# Reading the interface between a minibinder and an RNA phosphodiesterase

The target is RNA 2',3'-cyclic phosphodiesterase from Roseobacteraceae: MRCFLAISLPDPVLDRLEMLAARLPVGRVPPRENLHLTLVFLGDVAEMQARDLHLALSEITHPAVEISFAGLDLFGGAKPEILHAAVRPEPGIVHLHDKVQQAARRSGLELKRTRFRPHVTLARFNRAPSGEAADRLADFLQANALADIPGFLAESFSLYRSELGHGPARHSELACYELGIA

The starting design is a 67-residue minibinder: SLEELYDKIIEIAKELNDKEQVEILQEQKRKSLEKAKTPKFSRELFWVIQEVRAKYDKKAGYGPYYF

A model of the two together, with the target as the first chain:
């Protein structure tokens, strides 16, 4: 089963992100229920591995994490693939990512070696925008890149299953792990 | 803003201790801000900045994070 670990977003953040996404001239915008802050993408996880993963994640103790946003940005450079809300990589979220990634590796999962760049995906592009679409995307970002998105205190993270089909992916929460428990 | 995007790129070049690139980018920033008064030029400059950022993100070891 396809899984990932993420922090869910509170309604004030989701409301703001939806308002920004409604102004987008191009791209495929995920539904509100699919907006999330990914901590670790796990890929395909066998049920036996998911049990070991759950036990390892349950042992994590970590303070609640302050989340702050740094506006909107692109991944993919001049051939963009994703438009996202950037999350400031402050020590709290970076440390949580590292702890969660370590727990996943200890449970036997092989994970890609990339540096963590926390974000919330707002749109995907099947093909890089060109011509008028690229002009409109550039205009949108120049107008909205410094959008003020409310921060929040993350008090948990969750294990999600992602099911692909003919529409947006279906995400199901399999487990929730609390932060800030003394 | 385009100025803030240039400043982010210049900061990355400083962190990589690439003094030649810092000087080149600072001059490009100055020239580009003088010319960025029309929508077409502003759009072209925007995409040039995105291309430069992708190059330096790759050097810094940041990969695409698509989830």
């Amino acid at each position: 089963m396809r899984c990932f670990l993420a922090i869910s977003l509170p309604d004030p953040v989701l409301d703001r992100l939806e308002m920004l996404a409604a102004r987008l001239p191009v791209g495929r915008v995920p539904p509100r229920e699919n907006l999330h802050l990914t901590l670790v993408f796990l890929g395909d996880v066998a049920e036996m591995q998911a049990r070991d993963l759950h036990l390892a994640l349950s042992e994590i103790t970590h303070p609640a994490v302050e989340i702050s946003f740094a506006g909107l940005d692109l991944f993919g450079g001049a051939k963009p693939e994703i438009l996202h809300a950037a999350v400031r990589p402050e020590p709290g979220i970076v440390h949580l990512h590292d702890k969660v990634q370590q727990a996943a590796r200890r449970s036997g999962l092989e994970l890609k070696r990339t540096r963590f760049r926390p974000h919330v995906t707002l749109a995907r592009f099947n093909r890089a925008p060109s011509g008028e679409a690229a002009d409109r995307l550039a205009d949108f970002l120049q107008a909205n890149a410094l959008a003020d998105i409310p921060g929040f205190l993350a008090e948990s993270f969750s294990l999600y299953r992602s099911e692909l089909g003919h529409g947006p992916a279906r995400h199901s929460e399999l487990a929730c792990y609390e932060l800030g428990i003394a | 803003s385009l100025e803030e995007l240039y400043d982010k790129i210049i900061e990355i070049a400083k962190e990589l201790n690439d003094k030649e690139q810092v000087e080149i980018l600072q001059e490009q920033k100055r020239k580009s801000l003088e010319k960025a008064k029309t929508p077409k030029f502003s759009r072209e400059l925007f995409w040039v900045i995105q291309e430069v950022r992708a190059k330096y993100d790759k050097k810094a070891g940041y990969g695409p994070y698509y989830f």

Everything said here about structures and binding outcomes comes from computation, not measurement.

The binder's third helix places Phe46 and Trp47 against a largely nonpolar patch around target Leu74 and Ala138. Salt bridges flank this patch: binder Arg43 pairs with target Asp135 and Asp139, binder Arg53 with target Asp73, and binder Asp57 with target Arg117. Beyond the helix, an aromatic tail runs past target Arg115 toward target Phe41.

Each candidate carries edits to the parent, the best binder so far, and is compared with it. Edits are carried forward only when a candidate becomes the new parent.

## The aromatic pair on the third helix

Would Phe46Asp with Arg53Leu make the binder better?

Prediction: Probably not; it looks worse. In the parent, Phe46 rests against target Leu74, Ala138, Leu141 and Gln142. Binder Arg53 pairs with target Asp73, though it also lies near the like charge of target Arg117. The candidate has no reliable modelled placement. Putting a carboxylate on a nonpolar patch and removing a salt bridge could both contribute.

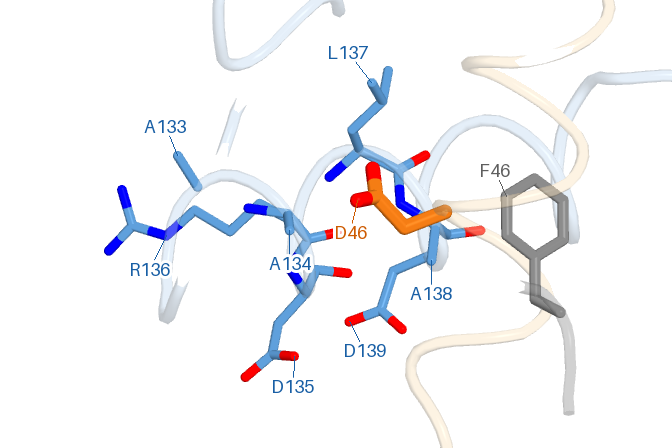
Phe46Asp is overlaid on the parent's pose beside target Ala133 through Asp139, with the old side chain gray, the new one orange and target residues blue. In every panel, a dashed line is a polar contact in that particular model; a bond that most other predictions lack is treated as absent in the text.

If the Trp47Leu and Tyr66His candidate were made, would it lose grip on the target?

Prediction: Yes, its grip is expected to loosen. Binder Trp47 spans target Leu74, Ala78, Pro80, Ala134, Leu137 and Ala138, and hydrogen bonds to the Ala134 backbone. Binder Tyr66 uses its own backbone to bond with target Arg124. The new contacts are uncertain, but leucine has neither the breadth of tryptophan nor its ring NH, which suggests a cause.

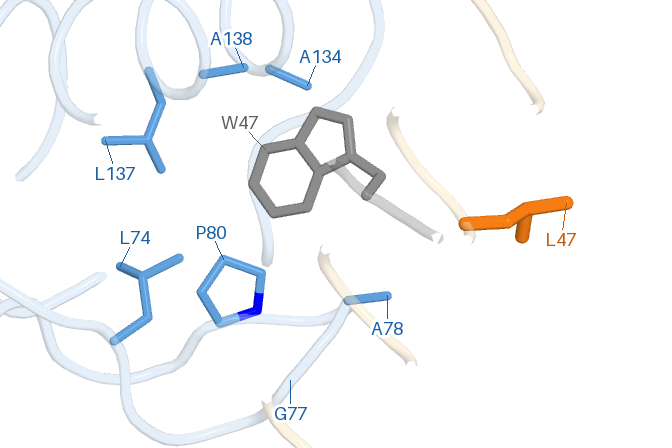
Trp47Leu is overlaid on the parent's pose among target Leu74, Pro80, Ala134 and Leu137.

Do Phe46Leu, Trp47Phe and Phe67Thr leave binding increased, decreased or unchanged?

Prediction: Modelled binding is decreased. Both binder aromatics on the nonpolar patch shrink, and the tail loses the ring that lies against target Phe41. Reduced packing is a reasonable inference, although no dependable complex emerges and the edits cannot be judged separately.

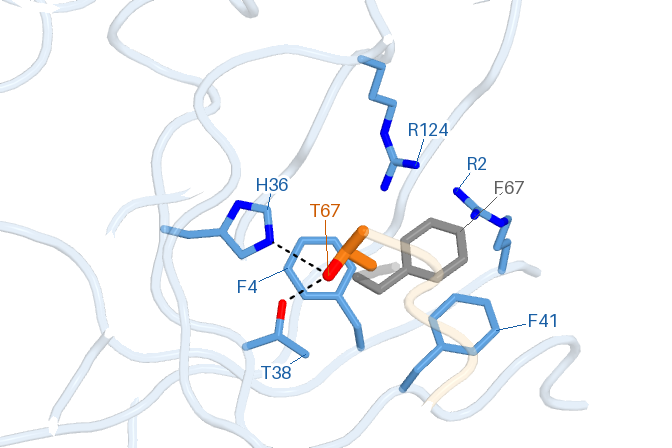
Phe67Thr is shown with target Arg2, Phe4, His36, Thr38 and Phe41.

## The first helix and the tail

Would Glu4Val with Lys35Met improve the binder?

Prediction: Probably, yes. Binder position 4 touches target Leu146 before and after, and valine may suit that nonpolar neighbour better than glutamate does. Binder position 35, in a loop, makes no lasting target contact either way.

Elsewhere, binder Lys8 and Glu15 gain salt bridges to target Asp73 and Arg115, respectively. Binder Leu2 meets target Gln142, while binder Arg43 loses its packing against target Ala138. This candidate becomes the parent.

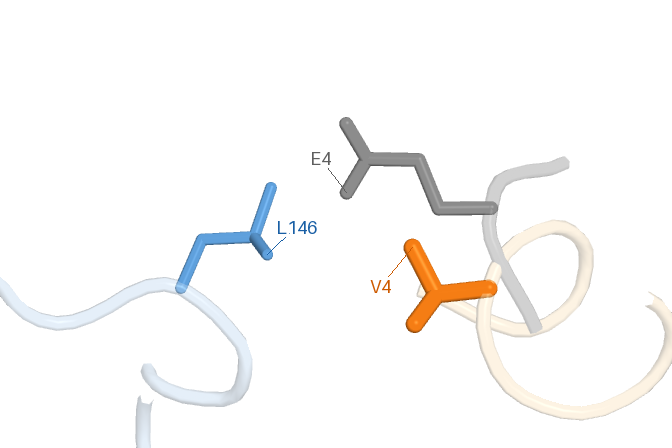
Glu4Val is shown beside target Leu146.

Would Leu5Lys and Phe67Ile loosen the binder's hold?

Prediction: Yes, a weaker hold is predicted. Binder Leu5, on the first helix, only grazes target Asp73. Binder Phe67 now nestles among target Arg2, Phe4, Thr38, Phe41 and His171, with backbone hydrogen bonds to target Thr38 and His119. Branched isoleucine may fit there less well than a flat ring, but the candidate's placement is unresolved and the lysine could also matter.

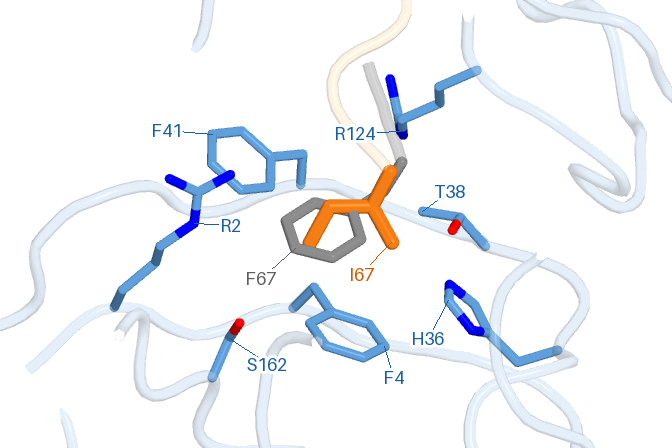
Phe67Ile is shown among target Arg2, Phe4, Thr38 and Phe41.

Is binding increased, decreased or unchanged by Ala60Trp with Tyr65Glu?

Prediction: It is computed to decrease. Binder Ala60, at the end of the third helix, brushes target Arg115. Binder Tyr65 lies against target Phe75 and Arg117 and hydrogen bonds to the latter. Added bulk at 60 or altered tail contacts could be responsible; without a trustworthy pose, the cause stays open.

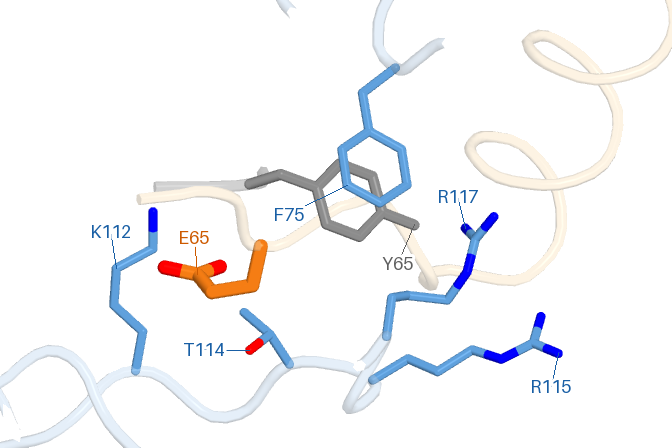
Tyr65Glu is shown near target Phe75, Thr114, Arg115 and Arg117.

## The third helix and its charged flanks

Would Trp47Phe, Gln50Met and Tyr65Asn make a better binder?

Prediction: Probably not; it looks far worse. Phenylalanine keeps a ring at binder position 47 but cannot donate the hydrogen bond to target Ala134. The other edits alter binder Gln50, which rests on target Gly77, and remove the tail ring beside target Phe75 and Arg117. No clear pose results. Trp47Phe is a plausible contributor, though it is not isolated.

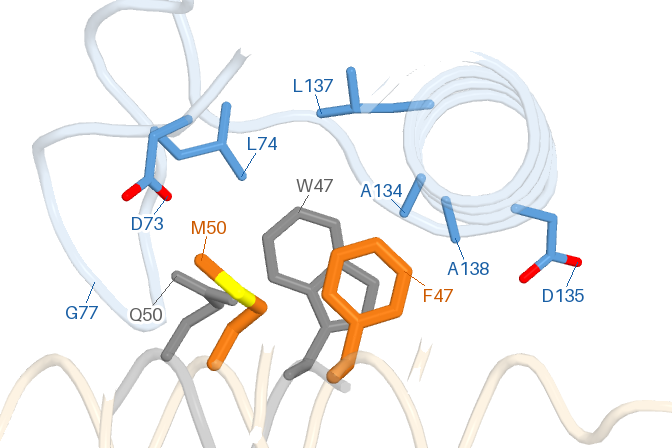
Trp47Phe and Gln50Met are shown with target Leu74, Gly77, Ala134 and Leu137.

If the Arg43Thr and Tyr66Phe candidate were made, would it lose grip?

Prediction: Yes, its predicted grip loosens greatly. Short, neutral threonine cannot replace the salt bridges from binder Arg43 to target Asp135 and Asp139. Binder Tyr66, which touches target Phe41 and Lys112, gives up the hydroxyl available for bonding to that lysine. The candidate cannot be placed reliably, but lost charge pairing is a likely factor.

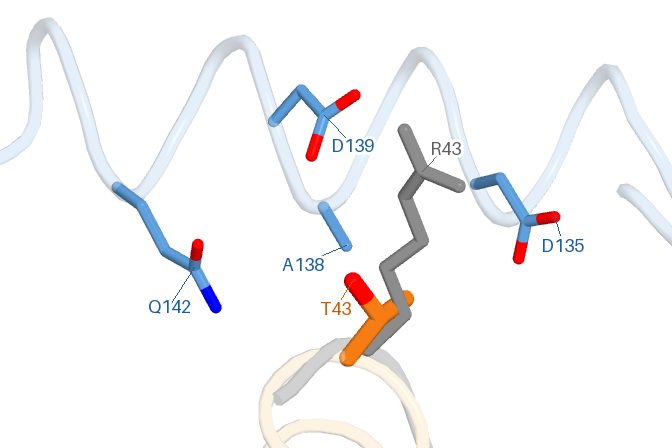
Arg43Thr is shown beside target Asp135, Ala138, Asp139 and Gln142.

Do Trp47Val and Asp57Trp increase binding, decrease it or leave it unchanged?

Prediction: Modelled binding is sharply decreased. Valine is much smaller than the tryptophan covering the target's nonpolar patch, and tryptophan at binder position 57 cannot form a salt bridge with target Arg117. Either loss might explain why no convincing complex appears.

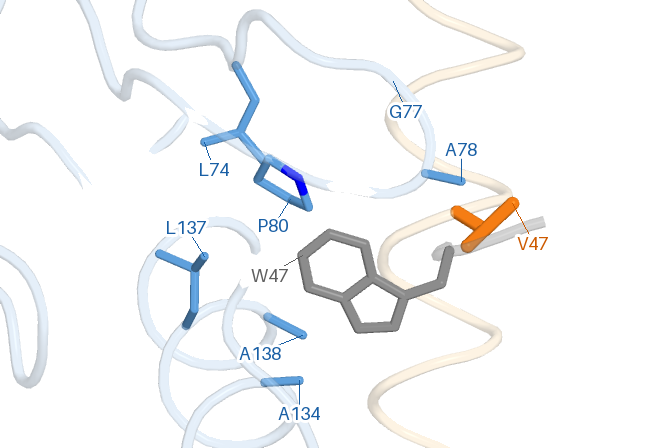
Trp47Val is shown among target Leu74, Ala78, Pro80 and Ala134.

Would Glu11Asn with Asp57Glu make the binder better?

Prediction: Probably, yes. Binder Glu57 keeps the salt bridge to target Arg117, and its extra methylene may allow a more comfortable reach. Binder position 11, on the first helix, has no persistent target contact before or after, yet may contribute. Binder Tyr65 gains a hydrogen bond to the target Arg115 backbone, while binder Leu2 and Tyr66 lose their packing against target Gln142 and Phe41, respectively. Both edits pass into the new parent.

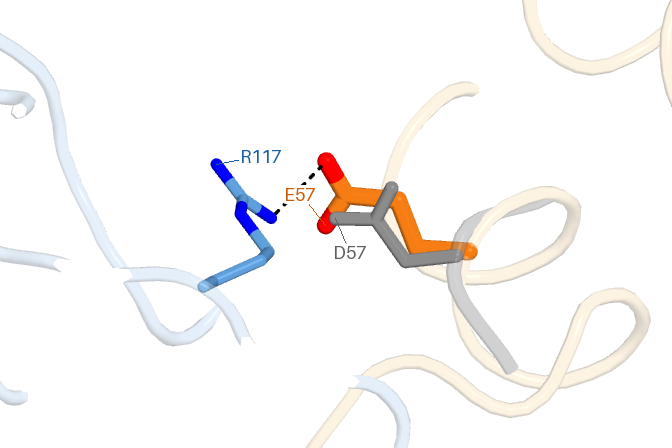
Asp57Glu is shown beside target Arg117.

## The contacts around target Leu74 and Phe41

Would Phe46His, Glu51Met and Phe67Gln cost the binder its grip?

Prediction: Yes, a much looser grip is expected. Binder Phe46 becomes more polar where it faces target Leu74 and Leu141. So does binder Phe67, which in the parent contacts target Arg2, Phe4, His36, Thr38 and Phe41. Binder Glu51 only skims target Ala78, so the lost phenylalanines seem the likelier causes, though the new contacts are unknown.

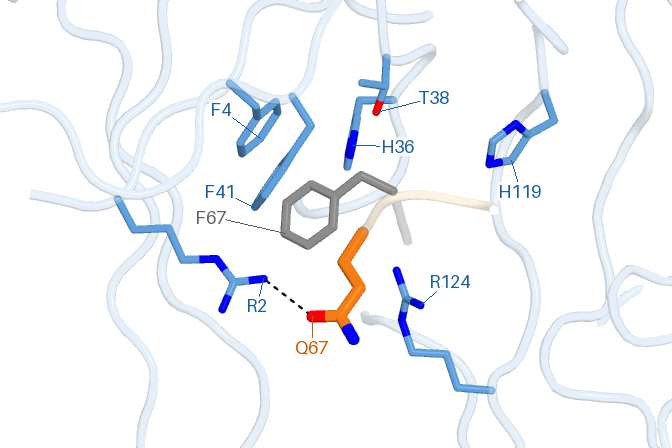
Phe67Gln is shown with target Phe4, His36, Phe41 and His119.

With Ala54Gly and Phe67Trp, is binding increased, decreased or unchanged?

Prediction: It is predicted to decrease. Binder Trp67 still meets target Arg2 and Phe41, but loses the packing against target Phe4, His36 and Thr38 and the backbone bond to target His119. Binder Tyr62 and Tyr65 also lose hydrogen bonds to target Arg115, suggesting that the larger ring unsettles the tail. Binder position 54 keeps its glancing contact with target Gly77, although glycine may destabilize the helix.

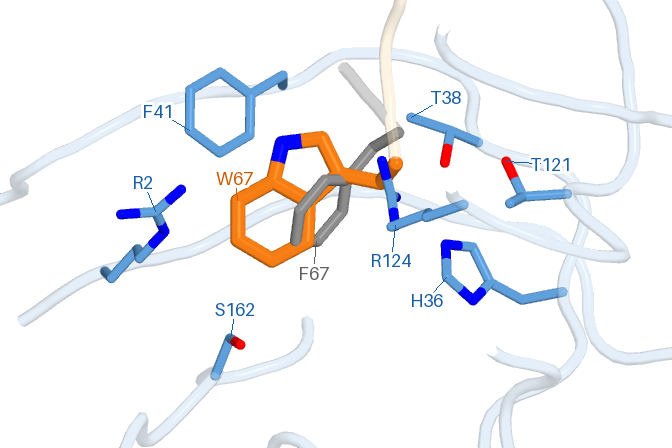
Phe67Trp is shown among target Arg2, His36, Thr38 and Phe41.

Would Glu15Tyr with Phe46Trp improve the binder?

Prediction: Probably not; it looks worse. Binder Trp46 keeps the same target neighbours as phenylalanine. Binder Tyr15 trades a salt bridge with target Arg115 for packing and a hydrogen bond. Binder Ala60 loses its backbone bond to that arginine, while binder Glu51 gains a bond to the target Ala78 backbone. The cost may lie in lost charge pairing or in extra bulk at 46.

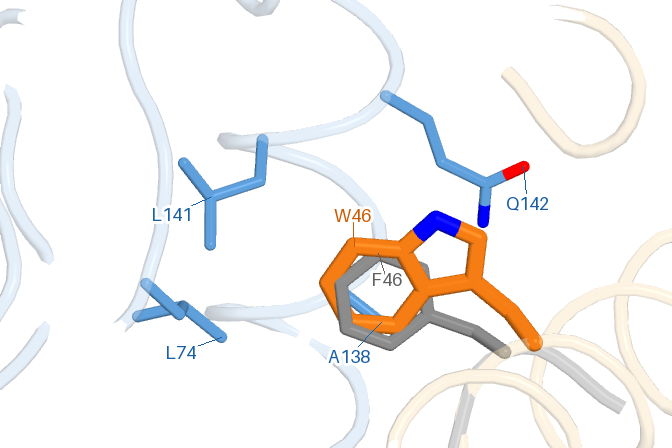
Phe46Trp is shown against target Leu74, Ala138, Leu141 and Gln142.

## The edges of the interface and the helices behind it

If the Glu34Lys and Ile49Leu candidate were made, would it lose grip?

Prediction: No, its modelled grip tightens. Binder positions 34 and 49, on the second and third helices, make no sustained target contact in either form, so direct contacts do not explain the gain. Elsewhere, binder Leu2 and Tyr66 regain their packing against target Gln142 and Phe41, and binder Ser42 loses a hydrogen bond to target Gln142. This candidate becomes the parent.

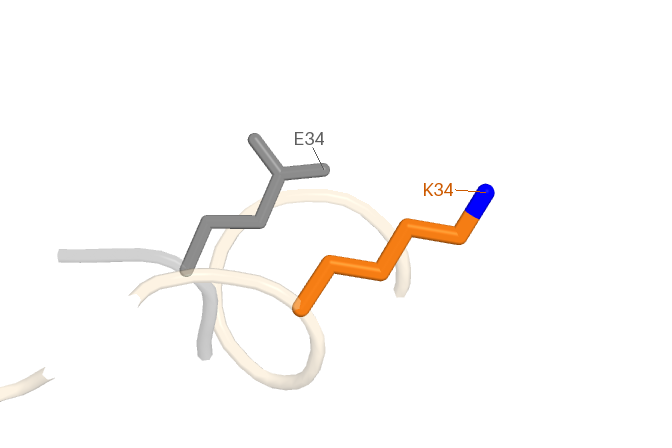
Glu34Lys is shown with the old binder overlaid on the new pose and no target residue near enough to draw.

Do Ser1Gly, Val4Ile and Tyr66Ala leave binding increased, decreased or unchanged?

Prediction: Computed binding is about unchanged, so the parent stays. Binder Gly1 keeps the backbone-to-backbone bond with target Gln142, and binder Ile4 still touches target Leu146. Binder Ala66 loses the hydrogen bonds to target Lys112 and Arg124 and scarcely reaches target Phe41. The tyrosine therefore seems dispensable here, unless the other edits offset its loss.

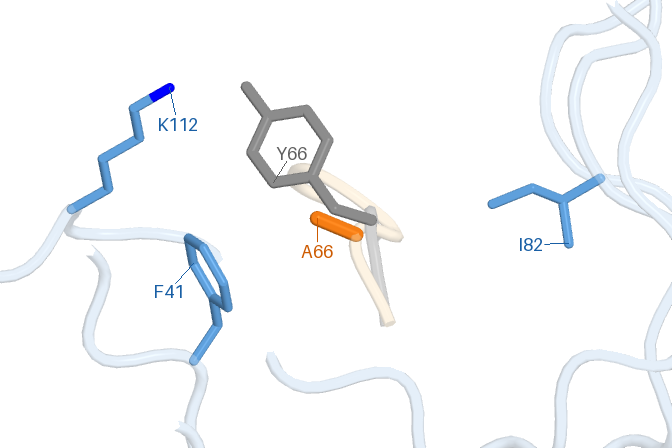
Tyr66Ala is shown near target Phe41, Ile82 and Lys112.

Would Val4Trp, Ile24Lys and Tyr65Asp make the binder better?

Prediction: Probably, yes. Binder position 4 shifts its packing from target Leu146 to Ala145, while position 24, on the binder's second helix, still has no regular target contact. Binder Asp65 gives up the contact with target Phe75 and only brushes target Thr114 and His119.

Binder Tyr66 moves from target Phe41 to Phe75 and Ile82, perhaps standing in for the lost ring. Target Arg117 gains a bond to the binder Gly63 backbone and no longer sits close to the like charge of binder Arg53. Binder Phe46 loses its contact with target Gln142. The rearranged tail may help, but no single edit can take the credit. All three are carried forward.

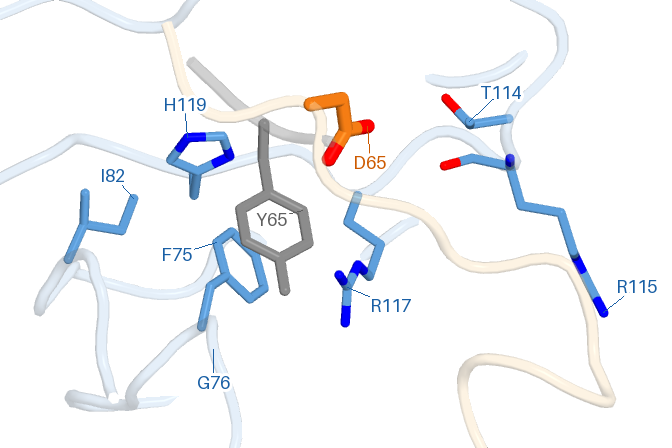
Tyr65Asp is shown with target Phe75, Thr114, Arg117 and His119.

## The whole interface

That candidate is the best design overall and is predicted to be far better than the start. It carries Glu4Trp, Glu11Asn, Ile24Lys, Glu34Lys, Lys35Met, Ile49Leu, Asp57Glu and Tyr65Asp.

Its sequence is: SLEWLYDKIINIAKELNDKEQVEKLQEQKRKSLKMAKTPKFSRELFWVLQEVRAKYEKKAGYGPDYF

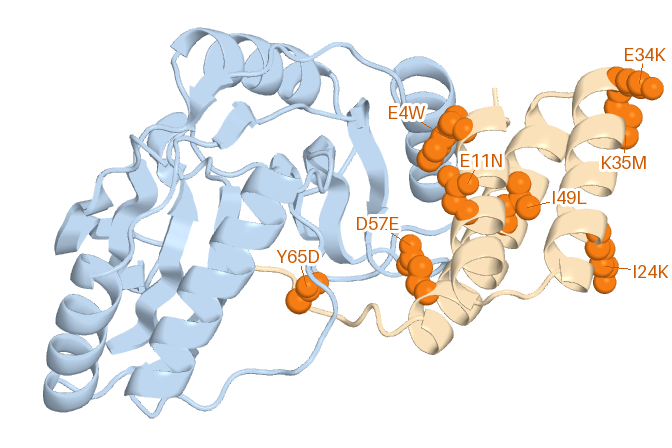
The final complex is shown with the target pale blue, the binder pale orange and side chains that differ from the start as orange spheres.

## What this target wants from a binder

Every candidate combines edits, so preferences at single positions are inferences. The predictions favor binder Phe46 and Trp47 on the patch around target Leu74 and Ala138, with tryptophan also bonding to the target Ala134 backbone, and binder Phe67 beside target Phe41. Every candidate that replaces one of these fares worse, even when the replacement is aromatic.

Around those rings, the predictions favor complementary charges: binder Arg43 for target Asp135 and Asp139, binder Lys8 and Arg53 for target Asp73, binder Glu15 for target Arg115, and binder Glu57 for target Arg117. Binder position 4 appears to suit nonpolar side chains of several sizes, while positions 65 and 66 can each give up a ring in some combinations.

The changes to avoid, as modelled, are shrinking or adding polarity to binder positions 46, 47 and 67, enlarging either phenylalanine, and removing the charges at positions 15, 43 and 57.